The target is an immunoglobulin subtype domain-containing protein from Characiphysae.

Target sequence: MLALLMISNVFSPVSAVTPVKVKLHEAATLPCNQTCSGLVTWTVFRKQRDILAQCNQTSCQSKEGFHMSHDQYLKGDLSLTITDVDDIKTSWYTCECEGVDICDLSIQIESVNVHKHFHPGESLSMDVNVSEPVEVILNRTGDTKPNTVKLCEIRGREIQCVPEYEKRVSFSSSLQLKDLEESDCGVYNIRDTRNDEVIAAYSVIAGGKI

Starting minibinder sequence: MSEEFYEEMDKMSNETLMKKLLGLYPKLSPSSREEMIRFIKQIEENPENVRGLLKFSYWKFKKKLQ

The two are predicted to dock like this:
Amino acid sequence: MLALLMISNVFSPVSAVTPVKVKLHEAATLPCNQTCSGLVTWTVFRKQRDILAQCNQTSCQSKEGFHMSHDQYLKGDLSLTITDVDDIKTSWYTCECEGVDICDLSIQIESVNVHKHFHPGESLSMDVNVSEPVEVILNRTGDTKPNTVKLCEIRGREIQCVPEYEKRVSFSSSLQLKDLEESDCGVYNIRDTRNDEVIAAYSVIAGGKI
Amino acid sequence: MSEEFYEEMDKMSNETLMKKLLGLYPKLSPSSREEMIRFIKQIEENPENVRGLLKFSYWKFKKKLQ
């Protein structure tokens, strides 16, 4: 605490880790615009350090799902492209030039905000096709208690929901909540529990249309 | 880093992680100290993802000392 107070008086114009927000299942580009005349290495921190891509003056090599452009490397653009970002790829990434860290970035899944007006008996479909555990949290807008309910917990292919919702829920690549009622109005947050991030939000409002 | 290091880090509270991170500061080179200050500032400014950034920061600067 005291060291943090003393440090806070130092001007620091640049973030240490640059966040990159990307929609679930889309591609992300991790920017690193610096010249490196030697070996460039991209690594990811998850449980341990893992090498994703390398470039030198001759060529680039990368693991499946990761790409560097050698032509851009030669021009001082060391950016890494990551395809089909899911919750497993929400982590910290480092670009090294000859073993020296030059860029640190994180991937964060952009929260998807969906607004749905419903009629009684309609269904809500939520995209929960992720590799990591997620929980689905309803924050009710009406008078029904409790205001906040953890509806379901999803781990891989397994789903566990609170008893009052078990018969109304189906799960495959998406979570479907059937037979919507007034008490179902509110905000459904899909929360990645490993990374402590909300990756989608579904706002359900009682509608007169349809 | 050993598998035991990652397991021990995962058991630490955020307070313990911060204390251990700050404990590395005197052991770092001047340039690495400047870098750590930026990480600490970012941790303080982004409370919604404190644990992840703390773990990454501790691992990064611990690695520099090895």

All structures and binding outcomes described here are computed predictions, and none has been measured in an experiment.

## Variant 1: position 6

The first edit changes tyrosine 6 to proline in the binder's first helix, where the tyrosine rests against target Phe45 and Lys47. With proline in place, the binder is predicted to bind far more weakly than the starting sequence, which remains the working design. No reliable bound arrangement emerges. Proline removes the aromatic ring and lacks the backbone NH used in helical hydrogen bonds, so either lost packing or a distorted helix could be responsible.

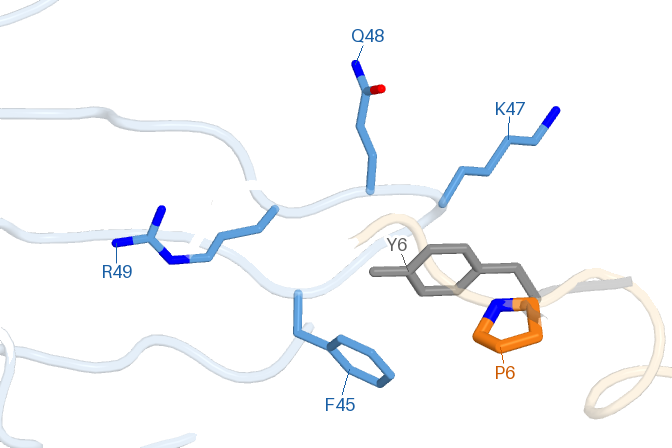
Tyrosine 6 (gray) to proline (orange), with target Phe45, Lys47, Gln48 and Arg49 in blue. These views use one predicted model apiece and draw its polar contacts as dashes; a bond that most other predictions lack is treated as absent in the text.

## Variant 2: position 63

In helix 4, the edit is lysine 63 to arginine. The lysine forms a salt bridge with target Glu96 and lies near the positive charge of target Arg49. As a result of the edit, predicted affinity rises, and this variant becomes the working design. Arginine has the same partners, so the contacts alone do not explain the gain. Its broad guanidinium group may pair with a carboxylate better than lysine's amine does.

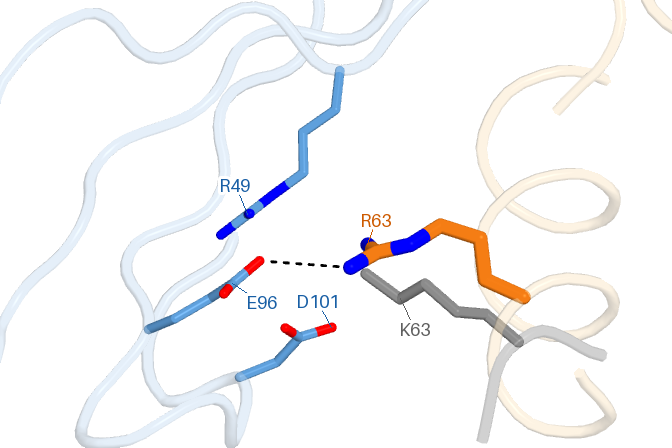
Lysine 63 to arginine, beside target Arg49, Glu96 and Asp101.

## Variant 3: position 41

This variant changes lysine 41 to methionine, at a helix 3 site with no lasting contact to the target. The binder carrying it falls far below the working design in predicted binding. Methionine finds no partner either, while binder Phe39 loses target Ala16 and binder Leu53 loses target Val17. The effect seems indirect, and its size is unexplained.

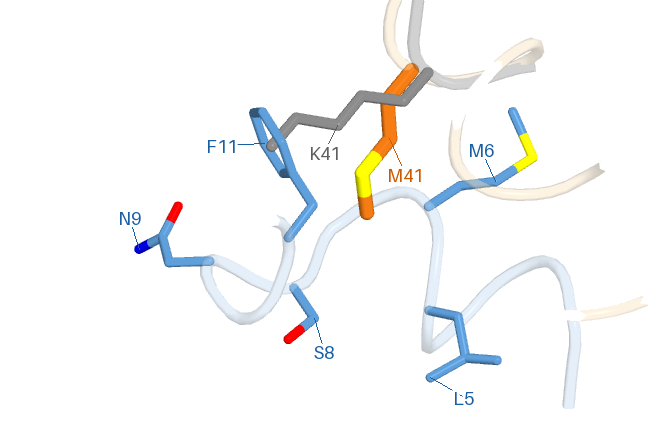
Lysine 41 to methionine, with target Leu5, Met6, Ser8, Asn9 and Phe11.

## Variant 4: position 60

The edit is lysine 60 to tyrosine in helix 4, where the lysine makes salt bridges with target Asp101 and Asp104. In this variant, interaction with the target is predicted to be strongly disfavoured. The binder cannot be placed on the target with any certainty. A bulky, neutral ring cannot balance the aspartates' charge, which suggests that the lysine serves as an electrostatic anchor.

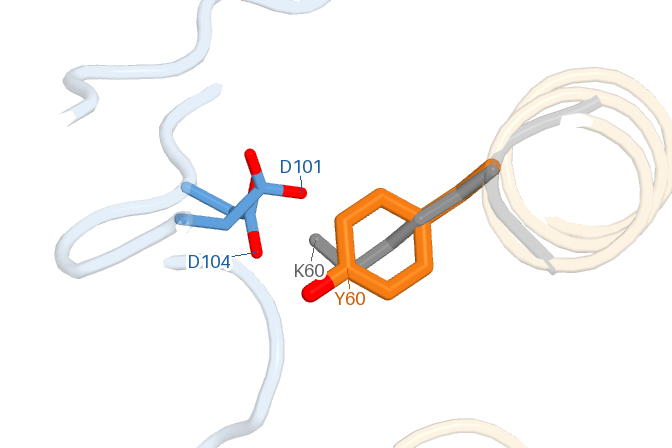
Lysine 60 to tyrosine, overlaid on the working design's pose, with target Asp101 and Asp104.

## Variant 5: position 39

Changing phenylalanine 39 to tyrosine adds a hydroxyl to a helix 3 ring that lies against target Ala16 and Val17. Were the binder to take on this edit, the expected result would be little change in binding. Tyrosine preserves the packing and adds a hydrogen bond to target Asp104. That bond may only repay the cost of taking water away from the polar groups. The working design keeps phenylalanine.

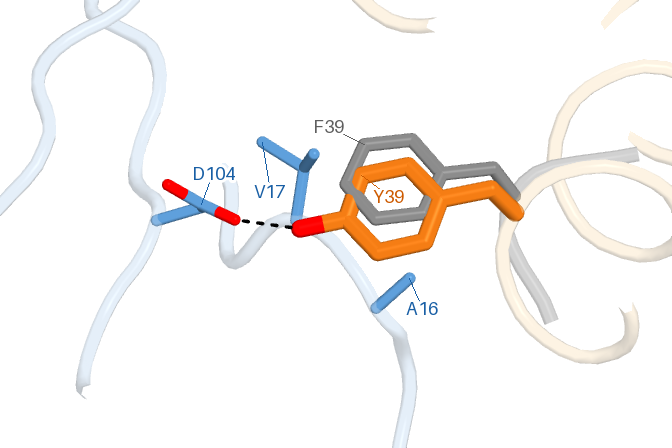
Phenylalanine 39 to tyrosine, near target Ala16, Val17 and Asp104.

## Variant 6: position 22

In helix 2, leucine 22 to valine shortens a side chain that does not consistently touch the target. After the edit, the binder is predicted to hold on about as tightly as the working design does. Valine also stays out of the interface, and the fold apparently accommodates it. The edit is not kept.

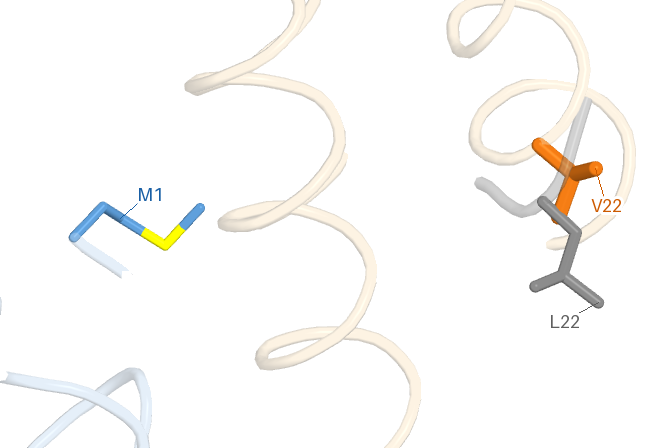
Leucine 22 to valine, shown with target Met1.

## Variant 7: position 63

Arginine 63 to alanine cuts back the helix 4 side chain that pairs with target Glu96 near target Arg49. With alanine in place, the modelled binder underperforms the working design by a wide margin. Alanine has no stable partner, and the binder shifts: its Glu3 meets target Lys47, while its Phe39 leaves target Ala16. Losing the salt bridge probably outweighs any relief from repulsion by Arg49.

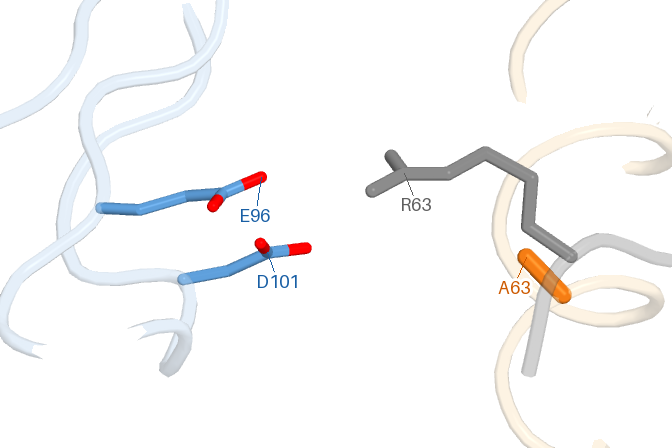
Arginine 63 to alanine, with target Glu96 and Asp101.

## Variant 8: position 53

The edit is leucine 53 to tryptophan, where helix 4 sits against target Val17 and Trp92. As a result, predicted affinity is reduced. Tryptophan touches the same residues, but binder Tyr6 loses its packing and backbone hydrogen bond with target Arg46, and binder Phe39 loses target Ala16. The larger ring may keep other parts of the interface from settling.

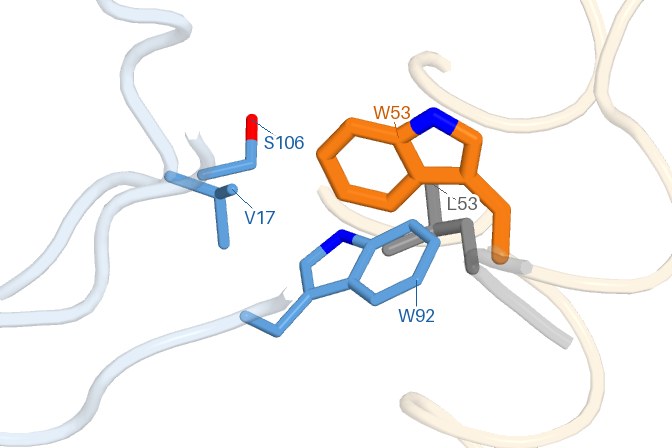
Leucine 53 to tryptophan, beside target Val17, Trp92 and Ser106.

## Variant 9: position 42

This variant changes glutamine 42 to leucine in helix 3. The glutamine hydrogen-bonds to the backbone of target Ala16 and Val17 and also leans on Val17. Carrying leucine, the binder is predicted to bind far less well than the working design. Leucine still touches Val17, but its side chain cannot make hydrogen bonds. The binder moves, bringing its Phe39 onto target Trp92 while its Tyr6 leaves target Arg46 and its Leu53 leaves Val17. The glutamine's directional bonds likely fix the binder's position in a way that packing alone cannot.

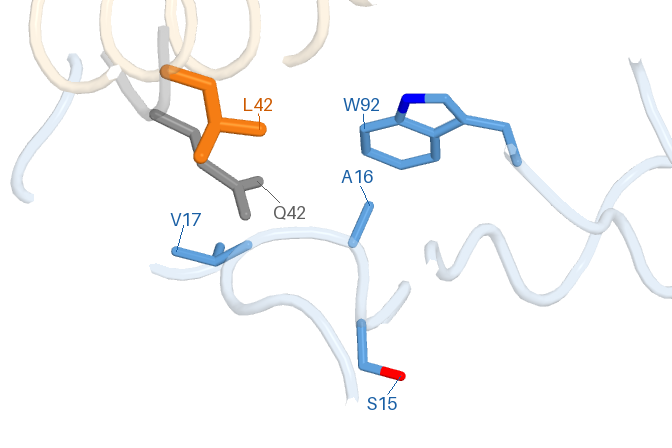
Glutamine 42 to leucine, with target Ser15, Ala16, Val17 and Trp92.

## Variant 10: position 44

Glutamate 44 to phenylalanine replaces a helix 3 charge that has no regular partner on the target. In this variant, the computed interaction is essentially unaffected, and the working design stands. The ring finds no partner either. Binder Tyr6 loses its hydrogen bond to the backbone of target Arg46, and binder Leu53 loses target Val17, suggesting that neither contact is essential.

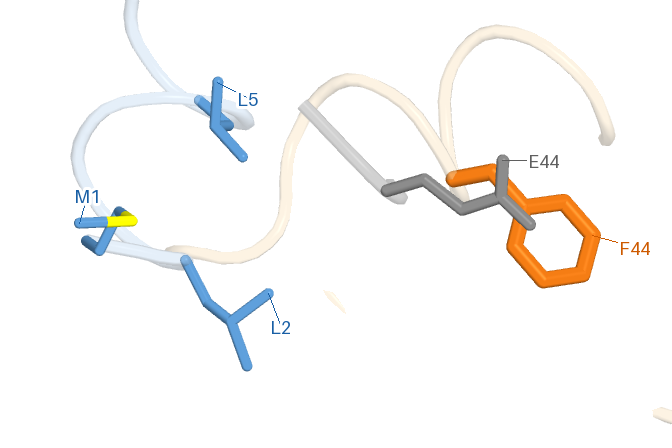
Glutamate 44 to phenylalanine, shown with target Met1, Leu2 and Leu5.

## Variant 11: position 55

In helix 4, the edit is lysine 55 to leucine, at a site that lies against target Phe45. Taking on this edit gives the binder a large improvement in predicted binding. The variant becomes the working design, now carrying both Leu55 and Arg63.

Leucine keeps the contact with Phe45, and its surroundings rearrange. Binder Asp10 gains a salt bridge with target Arg46, and binder Trp59 reaches target Gln48. Binder Tyr6 gives up target Phe45, Lys47 and its hydrogen bond to the Arg46 backbone. A nonpolar side chain plausibly suits the phenyl ring better, and removing a positive charge may make it easier for Arg46 to approach Asp10.

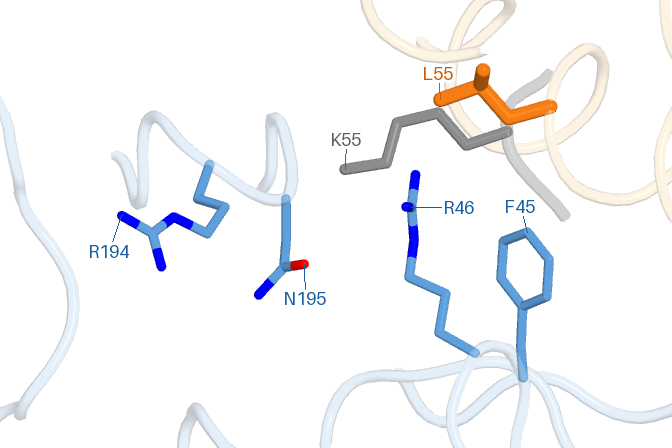
Lysine 55 to leucine, near target Phe45, Arg46, Arg194 and Asn195.

## Variant 12: position 40

Isoleucine 40 to valine removes one carbon from a helix 3 residue without a persistent target contact. After the edit, the modelled binder grips the target about as tightly as the working design does. Valine likewise makes no lasting contact, and so conservative a change probably leaves the helices undisturbed. Isoleucine is retained.

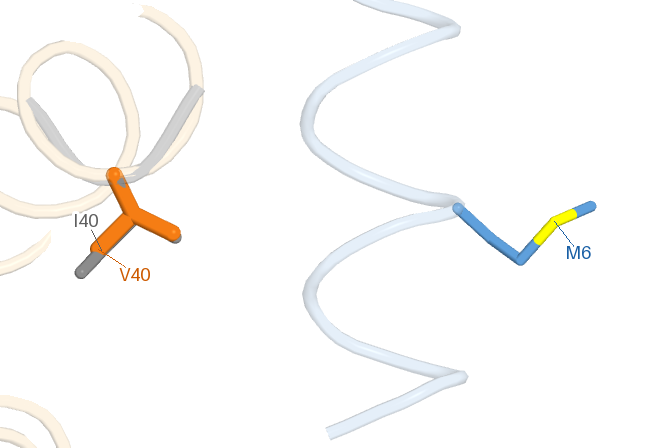
Isoleucine 40 to valine, shown with target Met6.

## Variant 13: position 46

The edit asparagine 46 to threonine falls in a binder loop, at a residue that does not steadily engage the target. With threonine in place, the binder is predicted to fall well short of the working design. Threonine does not engage it either, but binder Tyr6 and Asp10 lose target Arg46, and binder Leu53 loses target Val17. Tyr6 now touches target Gln48, while binder Trp59 and the like-charged Arg63 come close to target Arg49. Asparagine can adopt turn conformations that branched threonine resists, so a reshaped loop may be passing the effect to the helices.

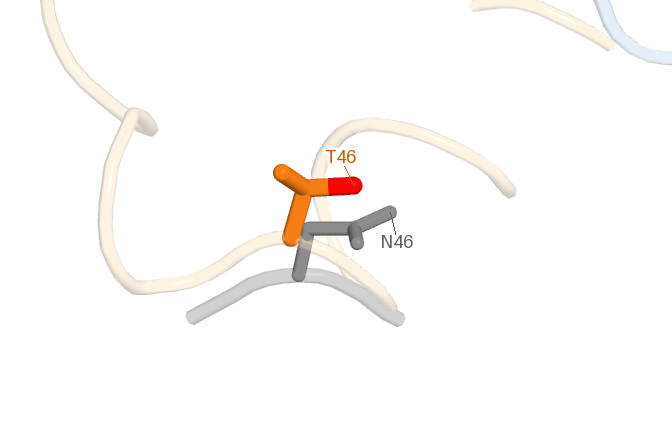
Asparagine 46 to threonine, with no target residue near enough to draw.

## Variant 14: position 39

Phenylalanine 39 to leucine puts an aliphatic side chain where the helix 3 ring covers target Ala16 and Val17. As a result, predicted affinity drops sharply. Leucine reaches only Ala16, and the binder changes position. Its Gln42 loses the hydrogen bond to the Ala16 backbone, and its Trp59 leaves target Gln48. Since tyrosine is tolerated here, the site appears to need the reach and flat face of an aromatic ring.

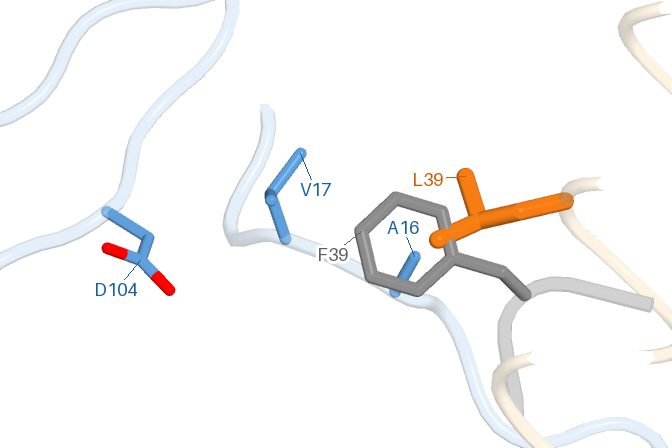
Phenylalanine 39 to leucine, near target Ala16, Val17 and Asp104.

## Variant 15: position 9

This variant changes methionine 9 to serine in helix 1, where the methionine presses against target Phe45. The binder carrying serine trails far behind the working design in computed binding. Serine makes no lasting contact, and binder Leu55 also loses Phe45. Binder Tyr6 and Asp10 release target Arg46, Tyr6 moves to target Gln48, and binder Arg63 nears target Arg49. Methionine probably completes a nonpolar enclosure around Phe45 that a short, polar residue leaves open.

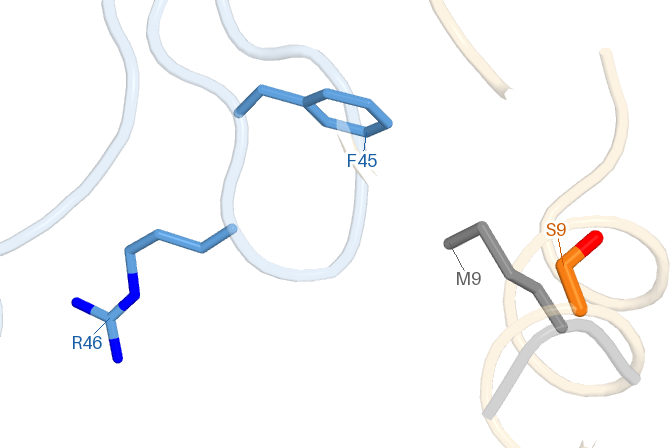
Methionine 9 to serine, beside target Phe45 and Arg46.

## Variant 16: position 53

The edit is leucine 53 to phenylalanine in helix 4, where the working design's leucine touches target Val17. In this variant, the modelled interaction is heavily disfavoured. The ring still touches Val17, but the binder is displaced. Its Tyr6 and Asp10 lose target Arg46, its Trp59 trades target Gln48 for Arg49, and its Arg63 approaches that same positive residue. Together with the tryptophan result, this suggests that there is too little room here for an aromatic ring.

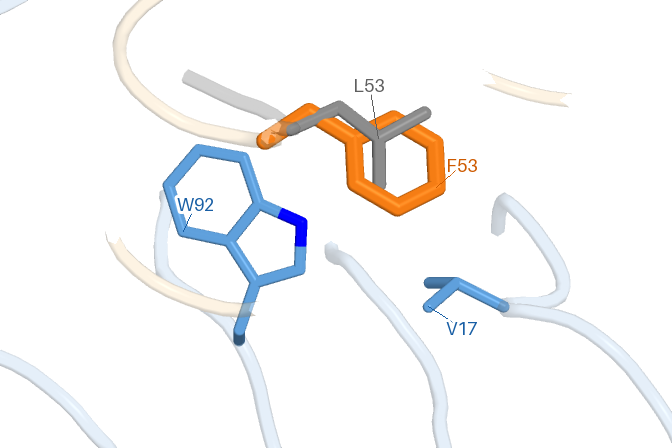
Leucine 53 to phenylalanine, with target Val17 and Trp92.

## Variant 17: position 63

Arginine 63 to glycine removes a helix 4 side chain that now forms salt bridges with target Glu96 and Asp101. Were the binder to adopt this edit, the predicted result would be weaker binding. Glycine keeps neither bridge, and the binder shifts, with its Phe39 and Gln42 losing target Ala16 and its Phe56 losing target Val17. As with alanine, the missing charge is the likely cause, and glycine may also loosen the end of the helix.

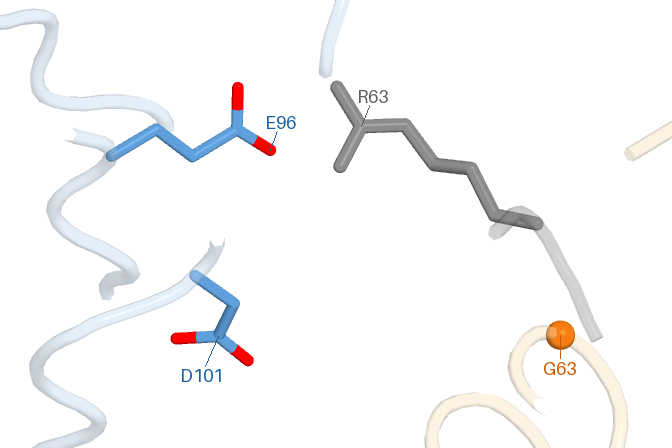
Arginine 63 to glycine, with target Glu96 and Asp101.

## Variant 18: position 55

Leucine 55 to arginine alters the helix 4 residue resting on target Phe45. After the edit, the binder is expected to hold the target far more loosely than the working design does. Arginine still lies against Phe45 and adds a hydrogen bond to the backbone of target Arg46. However, binder Asp10 loses its salt bridge to Arg46, binder Trp59 leaves target Gln48, and binder Tyr6 moves from Arg46 to target Phe45, Lys47 and Gln48. Both lysine and arginine fare much worse than leucine here, which suggests that a positive charge interferes with the placement of Arg46.

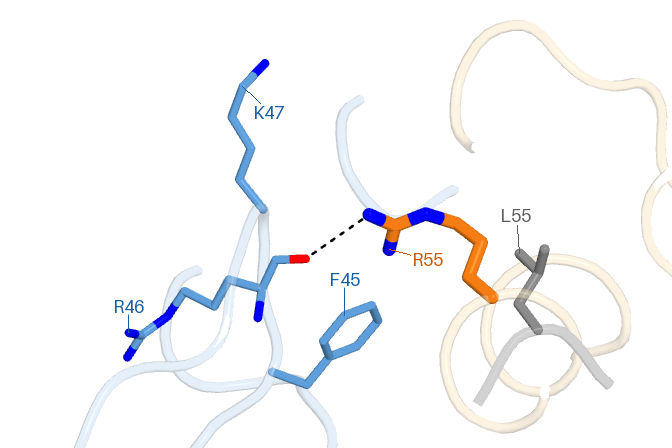
Leucine 55 to arginine, beside target Phe45, Arg46 and Lys47.

## The resulting design

The best design overall carries lysine 63 to arginine and lysine 55 to leucine. It is predicted to bind far better than the starting sequence, and its interface is modelled with confidence.

Final sequence: MSEEFYEEMDKMSNETLMKKLLGLYPKLSPSSREEMIRFIKQIEENPENVRGLLLFSYWKFKRKLQ

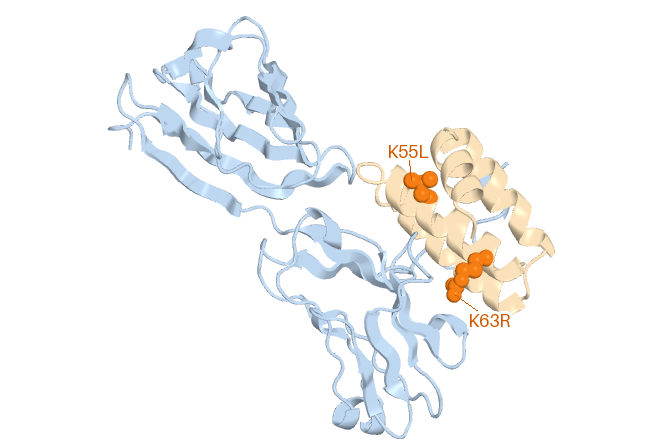
The whole final complex, with the target in pale blue, the binder in pale orange and the side chains that differ from the start as orange spheres.

## What this target wants

The predictions favour a nonpolar surround for target Phe45, built from binder Met9, Leu55, Phe56 and Trp59. Beside it, binder Tyr6 and Asp10 engage target Arg46. At target Ala16 and Val17, they favour an aromatic ring at binder position 39, a hydrogen-bonding glutamine at 42 and a modestly sized leucine at 53. The target's acidic patch of Glu96, Asp101 and Asp104 is best met by positive charges at binder positions 60 and 63, with arginine preferred at 63.

The predictions argue against proline at binder position 6, a small polar residue at 9, leucine at 39 or 42, aromatic bulk at 53, positive charge at 55 and loss of charge at 60 or 63. Positions 22, 40 and 44 tolerate the edits tried, without benefit. Binder Lys41 and Asn46 are best retained, since replacing either sharply weakens predicted binding even though neither steadily touches the target.